A proline set in a helix sits amid the binding site of this target, a DUF952 domain-containing protein from Saccharomycetales. Around it lie other helical residues and loops bearing both hydrophobic and acidic side chains.

Target sequence: MVLYKILNEAPAEAAKDGSVPASTVLPLTPLDAKDGFIHLSTGDQLEGTLNAFFSDSTSVVLLYIDAPNSKESPILEGKTGNRPDSIIKWDWVESRKTYFAHIYGNLTNGDITKVVSITKSGARWENLDL

Starting design, an 81-residue minibinder: MTPRERAERALRRALAENPDNDDEKLYDDGDRAVYRIEQNGRLLYLVIQYAADGKGADYAAVFEPYRDASGRLRFRRSAFQ

This is the structural model for those sequences.
Amino acid sequence: MVLYKILNEAPAEAAKDGSVPASTVLPLTPLDAKDGFIHLSTGDQLEGTLNAFFSDSTSVVLLYIDAPNSKESPILEGKTGNRPDSIIKWDWVESRKTYFAHIYGNLTNGDITKVVSITKSGARWENLDL
Amino acid sequence: MTPRERAERALRRALAENPDNDDEKLYDDGDRAVYRIEQNGRLLYLVIQYAADGKGADYAAVFEPYRDASGRLRFRRSAFQ
């Protein structure tokens, strides 16, 4: 399944032009660092998360992450730089009344399959073209 | 008031009440928090509105401080969010 990391801007470590080794660890956002895990979204969760946390942004970057099709998968599926100690857990988020995927451990360049900019079409994030 | 405007107000209050505090946690009352973070040689501020269960955020914003042309302290949303 595809999971998404939303960022205001792509870090240099996320480049997919061949200039960045697959084992390169991505920097944590301040919130991810404070919480101790990397926040991810499913495609269906993107609109809600964007409107809650990125409402004043006109564009964002999506990191596409190809993950196992199981909420109980203990390891990110990656090409290189994948680590046995980097696991996806699906945690309950009370404010959203559903489970969100979180990475406990590192995210590396090799875990990213695609980097895409998306732009808000109006006053709200809606009709996302994924 | 927008979520961003509320977050910036909380940040300004935390800095005003803690002018000499260089600790990571500047303010935390269990409802809202303000953190001072150094990342890649840059000073950032994380403002969190906690969820009702206290285990996550209903809103979060990362601000980068700067001085405008008149020397007044301003904040912009960080690229590192």
């Amino acid at each position: 399944m595809v999971l998404y990391k939303i960022l205001n801007e792509a870090p240099a470590e996320a480049a997919k032009d061949g200039s960045v080794p697959a084992s390169t660890v991505l920097p944590l956002t301040p919130l991810d660092a404070k919480d101790g895990f990397i926040h991810l979204s499913t495609g269906d969760q993107l609109e809600g998360t964007l409107n809650a946390f990125f409402s004043d942004s006109t564009s964002v970057v999506l990191l596409y992450i190809d993950a196992p099709n199981s909420k109980e998968s203990p390891i990110l599926e990656g090409k290189t730089g994948n680590r046995p100690d980097s696991i996806i857990k699906w945690d309950w988020v009370e404010s959203r009344k559903t489970y969100f995927a979180h990475i406990y451990g590192n995210l590396t360049n090799g875990d990213i399959t695609k980097v895409v900019s998306i732009t808000k079409s109006g006053a709200r994030w809606e009709n996302l073209d994924l | 008031m927008t979520p961003r405007e509320r977050a910036e107000r909380a940040l300004r209050r935390a800095l005003a009440e803690n002018p000499d505090n260089d600790d990571e946690k500047l303010y935390d009352d269990g409802d809202r928090a303000v953190y001072r973070i150094e990342q890649n040689g840059r000073l950032l501020y994380l403002v969190i509105q906690y969820a009702a269960d206290g285990k996550g955020a209903d809103y979060a914003a990362v601000f980068e401080p700067y001085r405008d042309a008149s020397g007044r302290l301003r904040f912009r949303r960080s690229a590192f969010q």

Every structure and effect described here comes from comparing computed models, and nothing is measured. Each step makes substitutions in the binder and compares the variant with the running best, which is initially the starting design.

## Step 1: R4Q+V62L

If the binder is given R4Q+V62L, it is predicted to bind the target far worse. R4, in the binder's first helix, forms a salt bridge with target D56, while V62, on the fourth strand, rests against target P30. Glutamine gives up the charge and leucine adds bulk, but the variant has no reliable modelled placement, so the blame cannot be assigned.

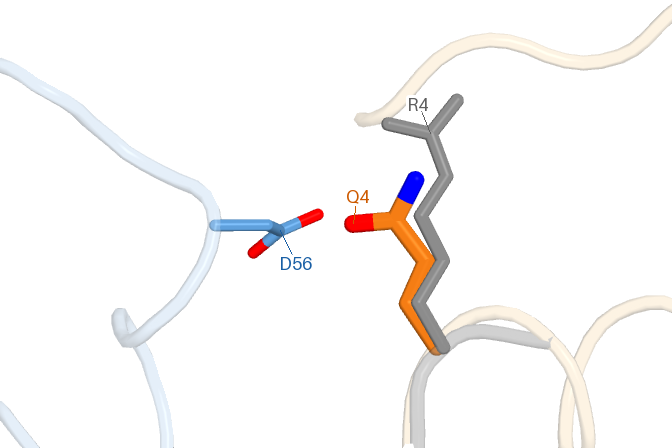
R4Q near target D56, laid onto the earlier pose, with the old side chain gray, the new one orange and target residues blue. The close-ups each come from a single predicted structure, whose polar contacts are dashed; the text counts only contacts that most of the models share.

## Step 2: R4S+Y59I

The binder bearing R4S+Y59I is predicted to engage the target far less tightly than the running best does. Serine is too short and uncharged to copy arginine's bridge to target D56, and Y59, on the fourth strand, only grazes target A52 and F53. The binding position becomes uncertain, and either substitution could be responsible.

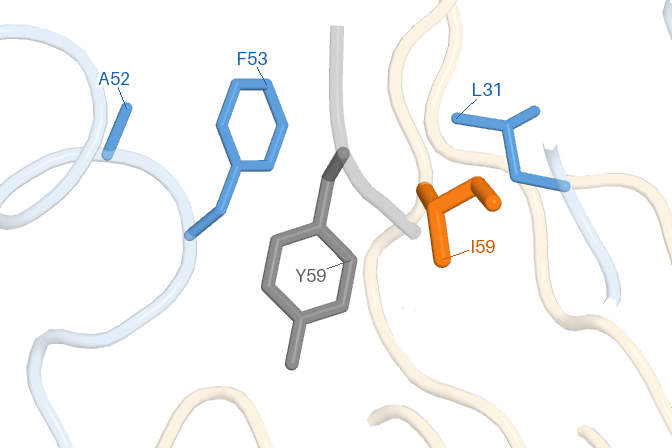
Y59I with target L31, A52 and F53.

## Step 3: Y50I

Given Y50I, the variant is expected to fall far short of the running best, and it finds no dependable pose. Y50, on the third strand, has no consistent contact with the target, so contacts do not explain this. Its ring may support the binder's own fold.

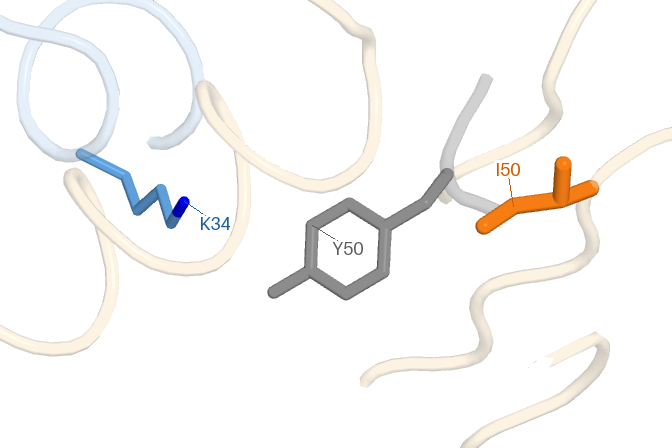
Y50I near target K34, laid onto the earlier pose.

## Step 4: D58P

With D58P introduced, predicted affinity falls steeply and the complex no longer models convincingly. D58, on the fourth strand, hydrogen-bonds to target S95. Proline cannot make that bond, and because it lacks a backbone NH and restricts the chain's angles, it may also distort the strand.

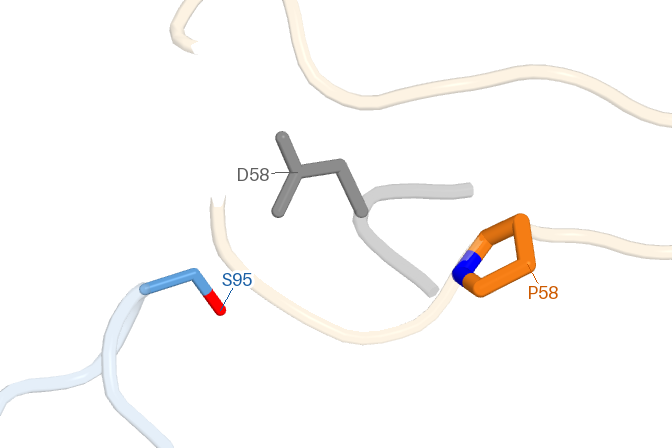
D58P near target S95, laid onto the earlier pose.

## Step 5: A57P+A79F

The thing to know about A57P+A79F is that it greatly weakens the predicted interaction. Both alanines lie in binder loops, A57 brushing target F53 and A79 lying against target E9. A stiffer backbone or an oversized ring could be at fault, but the variant's placement is too uncertain to show which.

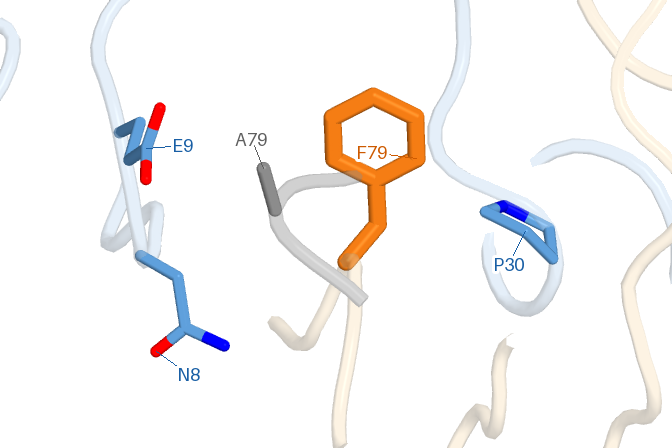
A79F near target N8, E9 and P30, laid onto the earlier pose.

## Step 6: Y50W+R77K

If the binder is given Y50W+R77K, it is expected to bind far worse, again without a trustworthy pose. R77, on the fifth strand, packs and forms a salt bridge with target D56 and hydrogen-bonds to the backbone of target F53. Lysine keeps the charge with fewer hydrogen-bonding options, while tryptophan enlarges a side chain with no regular target contact. Their effects are not separated here, and the starting design remains the running best.

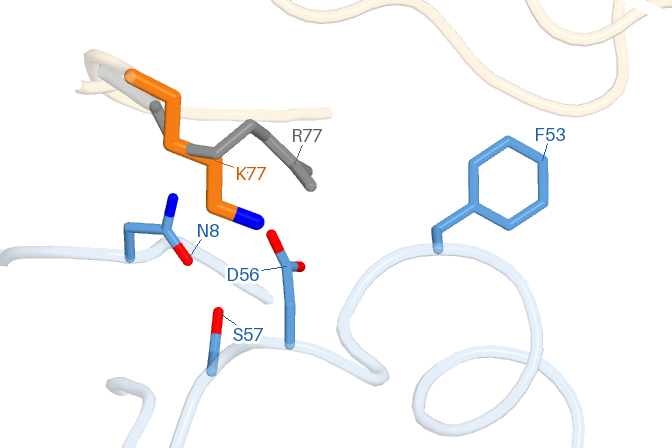
R77K near target N8, F53, D56 and S57, laid onto the earlier pose.

## Step 7: R32W+N40Y

The binder bearing R32W+N40Y is predicted to engage the target more tightly than the running best does. Position 32, on the second strand, makes no lasting contact before or after. Neither does loop residue N40, but Y40 packs against target P27 and hydrogen-bonds to the backbone of target L28. Tyrosine suits such a spot, offering a flat face for a proline ring and a hydroxyl for exposed backbone. Binder L46 also gains contact with target L31, and both substitutions are carried forward.

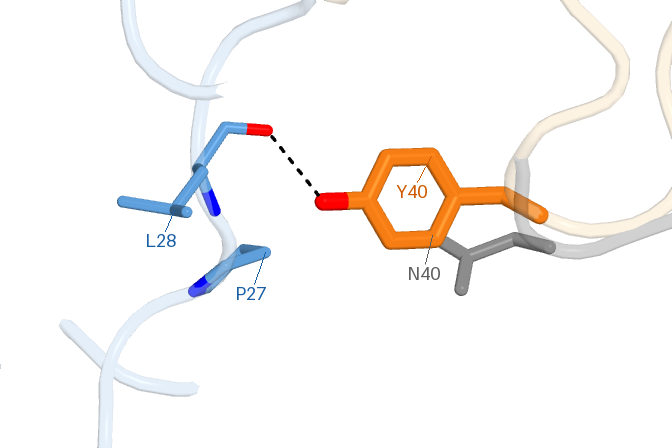
N40Y with target P27 and L28.

## Step 8: Y40N

Given Y40N, the variant is expected to fall short of the running best. Asparagine loses both the packing on target P27 and the bond to target L28. Because W32 stays in place, this reversal isolates the tyrosine and shows that it contributes in the models. Y40 is kept.

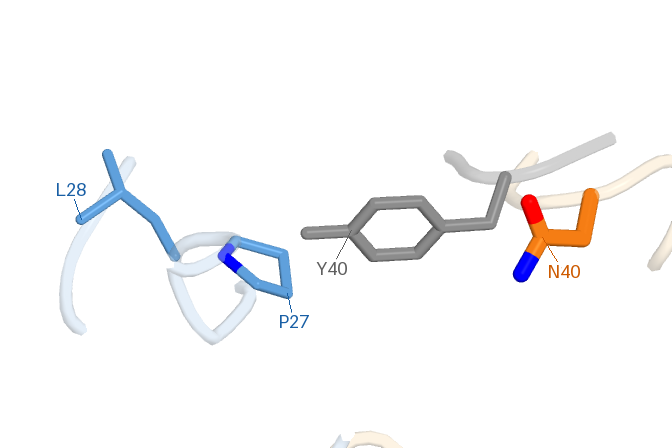
Y40N with target P27 and L28.

## Step 9: N21P+Q39M

With N21P+Q39M introduced, predicted affinity rises. Loop position 21 has no steady hold on the target in either form. On the second strand, Q39 hydrogen-bonds to the backbone of target L28, whereas M39 packs against target P30 and A33. A flexible nonpolar side chain plausibly suits these carbon-rich residues, though the new proline could help by stiffening the binder's loop. Both join the running best.

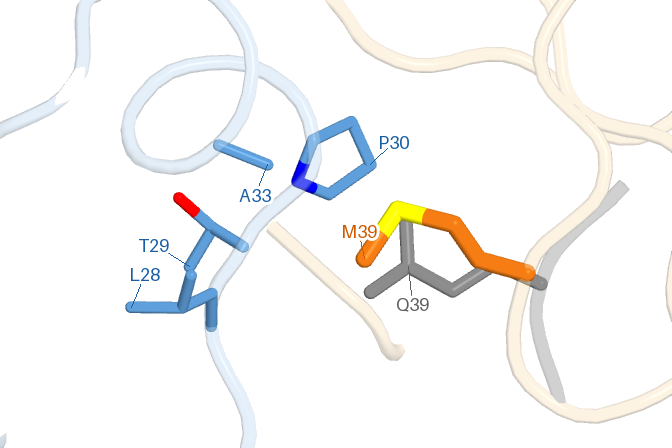
Q39M with target L28, T29, P30 and A33.

## Step 10: R77K

The thing to know about R77K is that it leaves the predicted interaction about the same. Lysine retains the salt bridge with target D56, but loses arginine's packing there and its bond to the backbone of target F53. The charge may therefore be what counts. This also casts suspicion on Y50W in step 6, although the background differs. R77 stays.

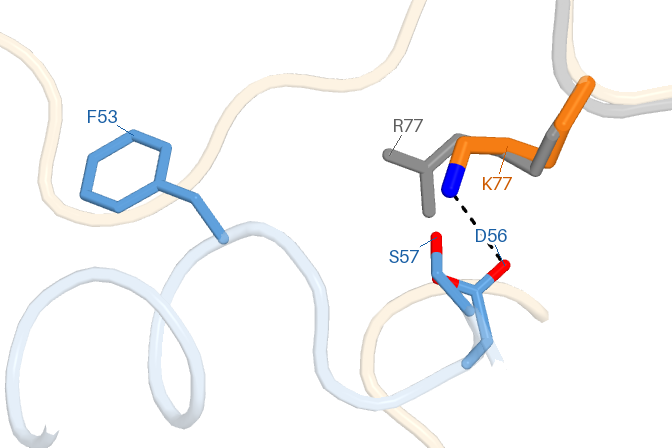
R77K with target F53, D56 and S57.

## Step 11: V62D+F80Y

If the binder is given V62D+F80Y, it is predicted to bind worse. Loop residue F80 only skims target T29 and P30, while Y80 packs on target P27 and T29. Binder M39, L44 and A79 gain contacts too, although R77 loses its backbone bond and its packing. D62 still touches target P30, but puts a charge against a nonpolar ring, where shedding water is costly. That may outweigh the added contacts, though neither substitution is tested alone, and both are dropped.

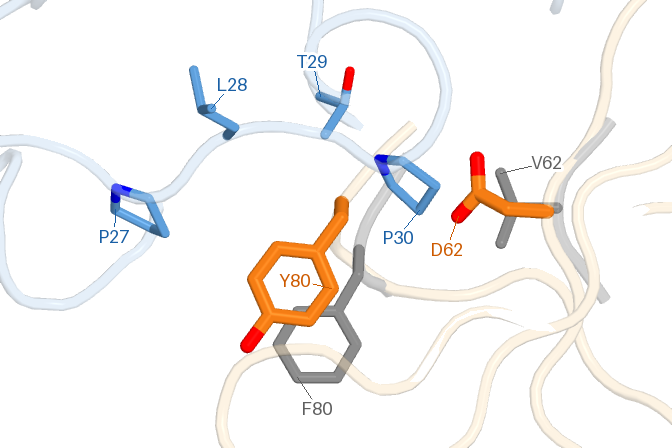
F80Y and V62D with target P27, L28, T29 and P30.

## Step 12: Q49R

The binder bearing Q49R is predicted to engage the target more tightly than the running best does. Neither side chain at this third-strand position makes steady contact, so the effect seems indirect. Binder I37 gains packing on target P30, while A60 loses target L31 and R77 loses its bond to target F53. These shifts offer no clear explanation, but R49 is carried forward.

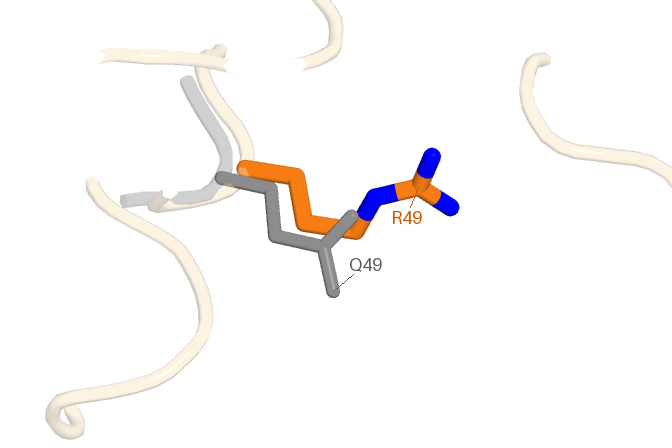
Q49R, with no target residue close enough to be drawn.

## Step 13: Y40N

Given Y40N in this newer background, the variant is expected to bind less well than the running best. The contacts with target P27 and L28 vanish again, and binder M39 loses its packing on target A33. R77 recovers its backbone bond to target F53, apparently without making up the difference. Y40 remains.

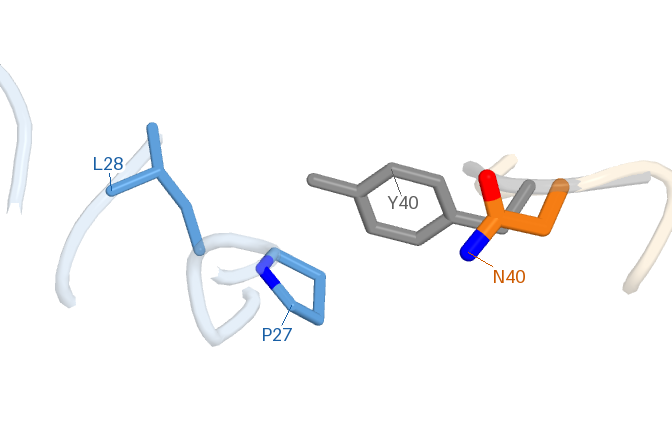
Y40N beside target P27 and L28.

## Step 14: A57L+A79D

With A57L+A79D introduced, predicted affinity drops sharply. L57 packs on target F53, which alanine hardly reaches, but D79 brings a negative charge close to target E9. The binder shifts position, with M39 losing target A33 and L46 losing target P30. Charge repulsion is a plausible cause, though the bulkier leucine could also displace the binder. Neither is kept.

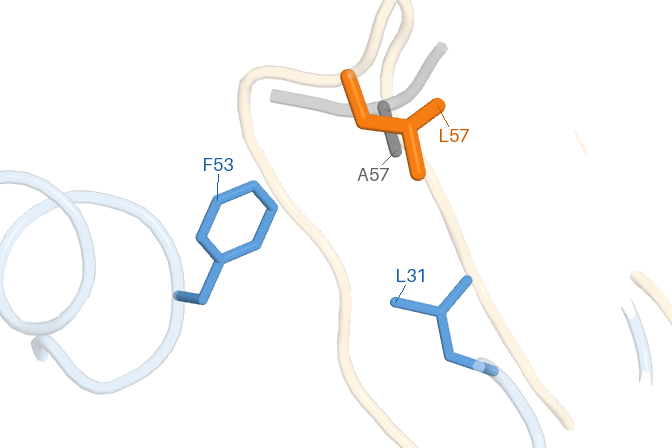
A57L with target L31 and F53.

## Step 15: R4L

The thing to know about R4L is that it strengthens the predicted interaction. In the running best, R4 packs against target D56 without the salt bridge it had at the start, and L4 keeps that packing. Leucine's compact shape and liking for helices may serve better than a long, mobile arginine. Lost charge alone thus seems a poor explanation for steps 1 and 2. L4 is carried forward.

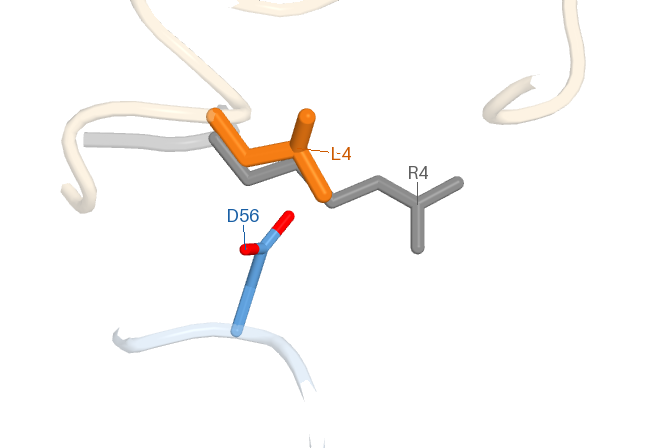
R4L with target D56.

## Step 16: L4R+M39Q

If the binder is given L4R+M39Q, it is expected to bind worse. R4 regains a salt bridge with target D56, and Q39 recovers its bond to the backbone of target L28, at the cost of methionine's packing across target L28, T29 and P30. Polar bonds must compete with water, so they need not beat nonpolar packing. The arginine alone could account for the decline, leaving methionine's share uncertain. L4 and M39 stay.

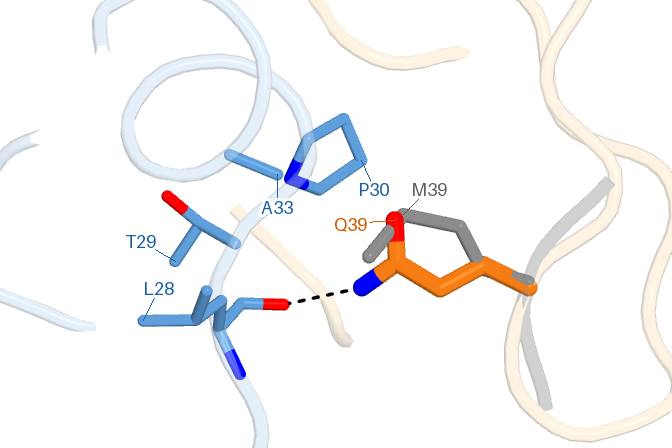
M39Q with target L28, T29, P30 and A33.

## Step 17: I37N

The binder bearing I37N is predicted to engage the target about as tightly as the running best does. On the second strand, asparagine packs against target P30 as isoleucine does, although binder M39 loses its contact with that proline. This position appears to tolerate a neutral polar side chain of similar size. I37 is retained.

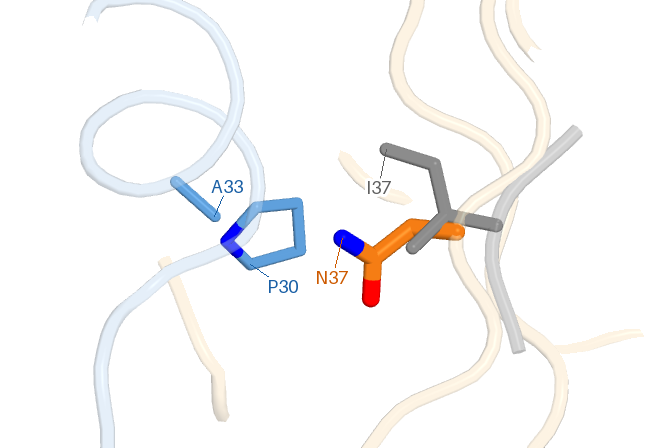
I37N with target P30 and A33.

## What the target wants

The overall best is the design from step 15, which carries R4L+N21P+R32W+Q39M+N40Y+Q49R. It has a confidently modelled interface and is predicted to bind far better than the starting design.

Final design: MTPLERAERALRRALAENPDPDDEKLYDDGDWAVYRIEMYGRLLYLVIRYAADGKGADYAAVFEPYRDASGRLRFRRSAFQ

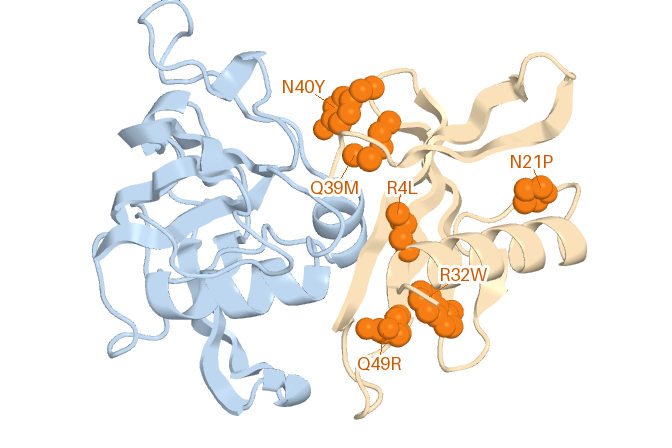
The final complex, with the target pale blue, the binder pale orange and side chains that differ from the start as orange spheres.

The predictions favor a largely nonpolar cover over the target's stretch from P27 to K34. Binder I37, M39, L46 and V62 surround target P30, while Y35, L46 and I48 lie against target K34. The best-supported choice is tyrosine at binder position 40, pairing ring packing on target P27 with a backbone bond to target L28.

At target D56, the models favor leucine at binder position 4 and accept either arginine or lysine at 77. Binder A60 and Q81 contact target F53, with Q81 also engaging target N8 and F54, and A79 rests on target E9. Away from the interface, arginine is favored over glutamine at 49.

The predictions argue against proline at binder position 58 and against replacing Y50, even though it has no steady target contact. Less certainly, since these substitutions come in pairs, they discourage an acid at 62 against the target's proline, an acid or large ring at 79 beside its glutamate, and proline or added bulk at 57.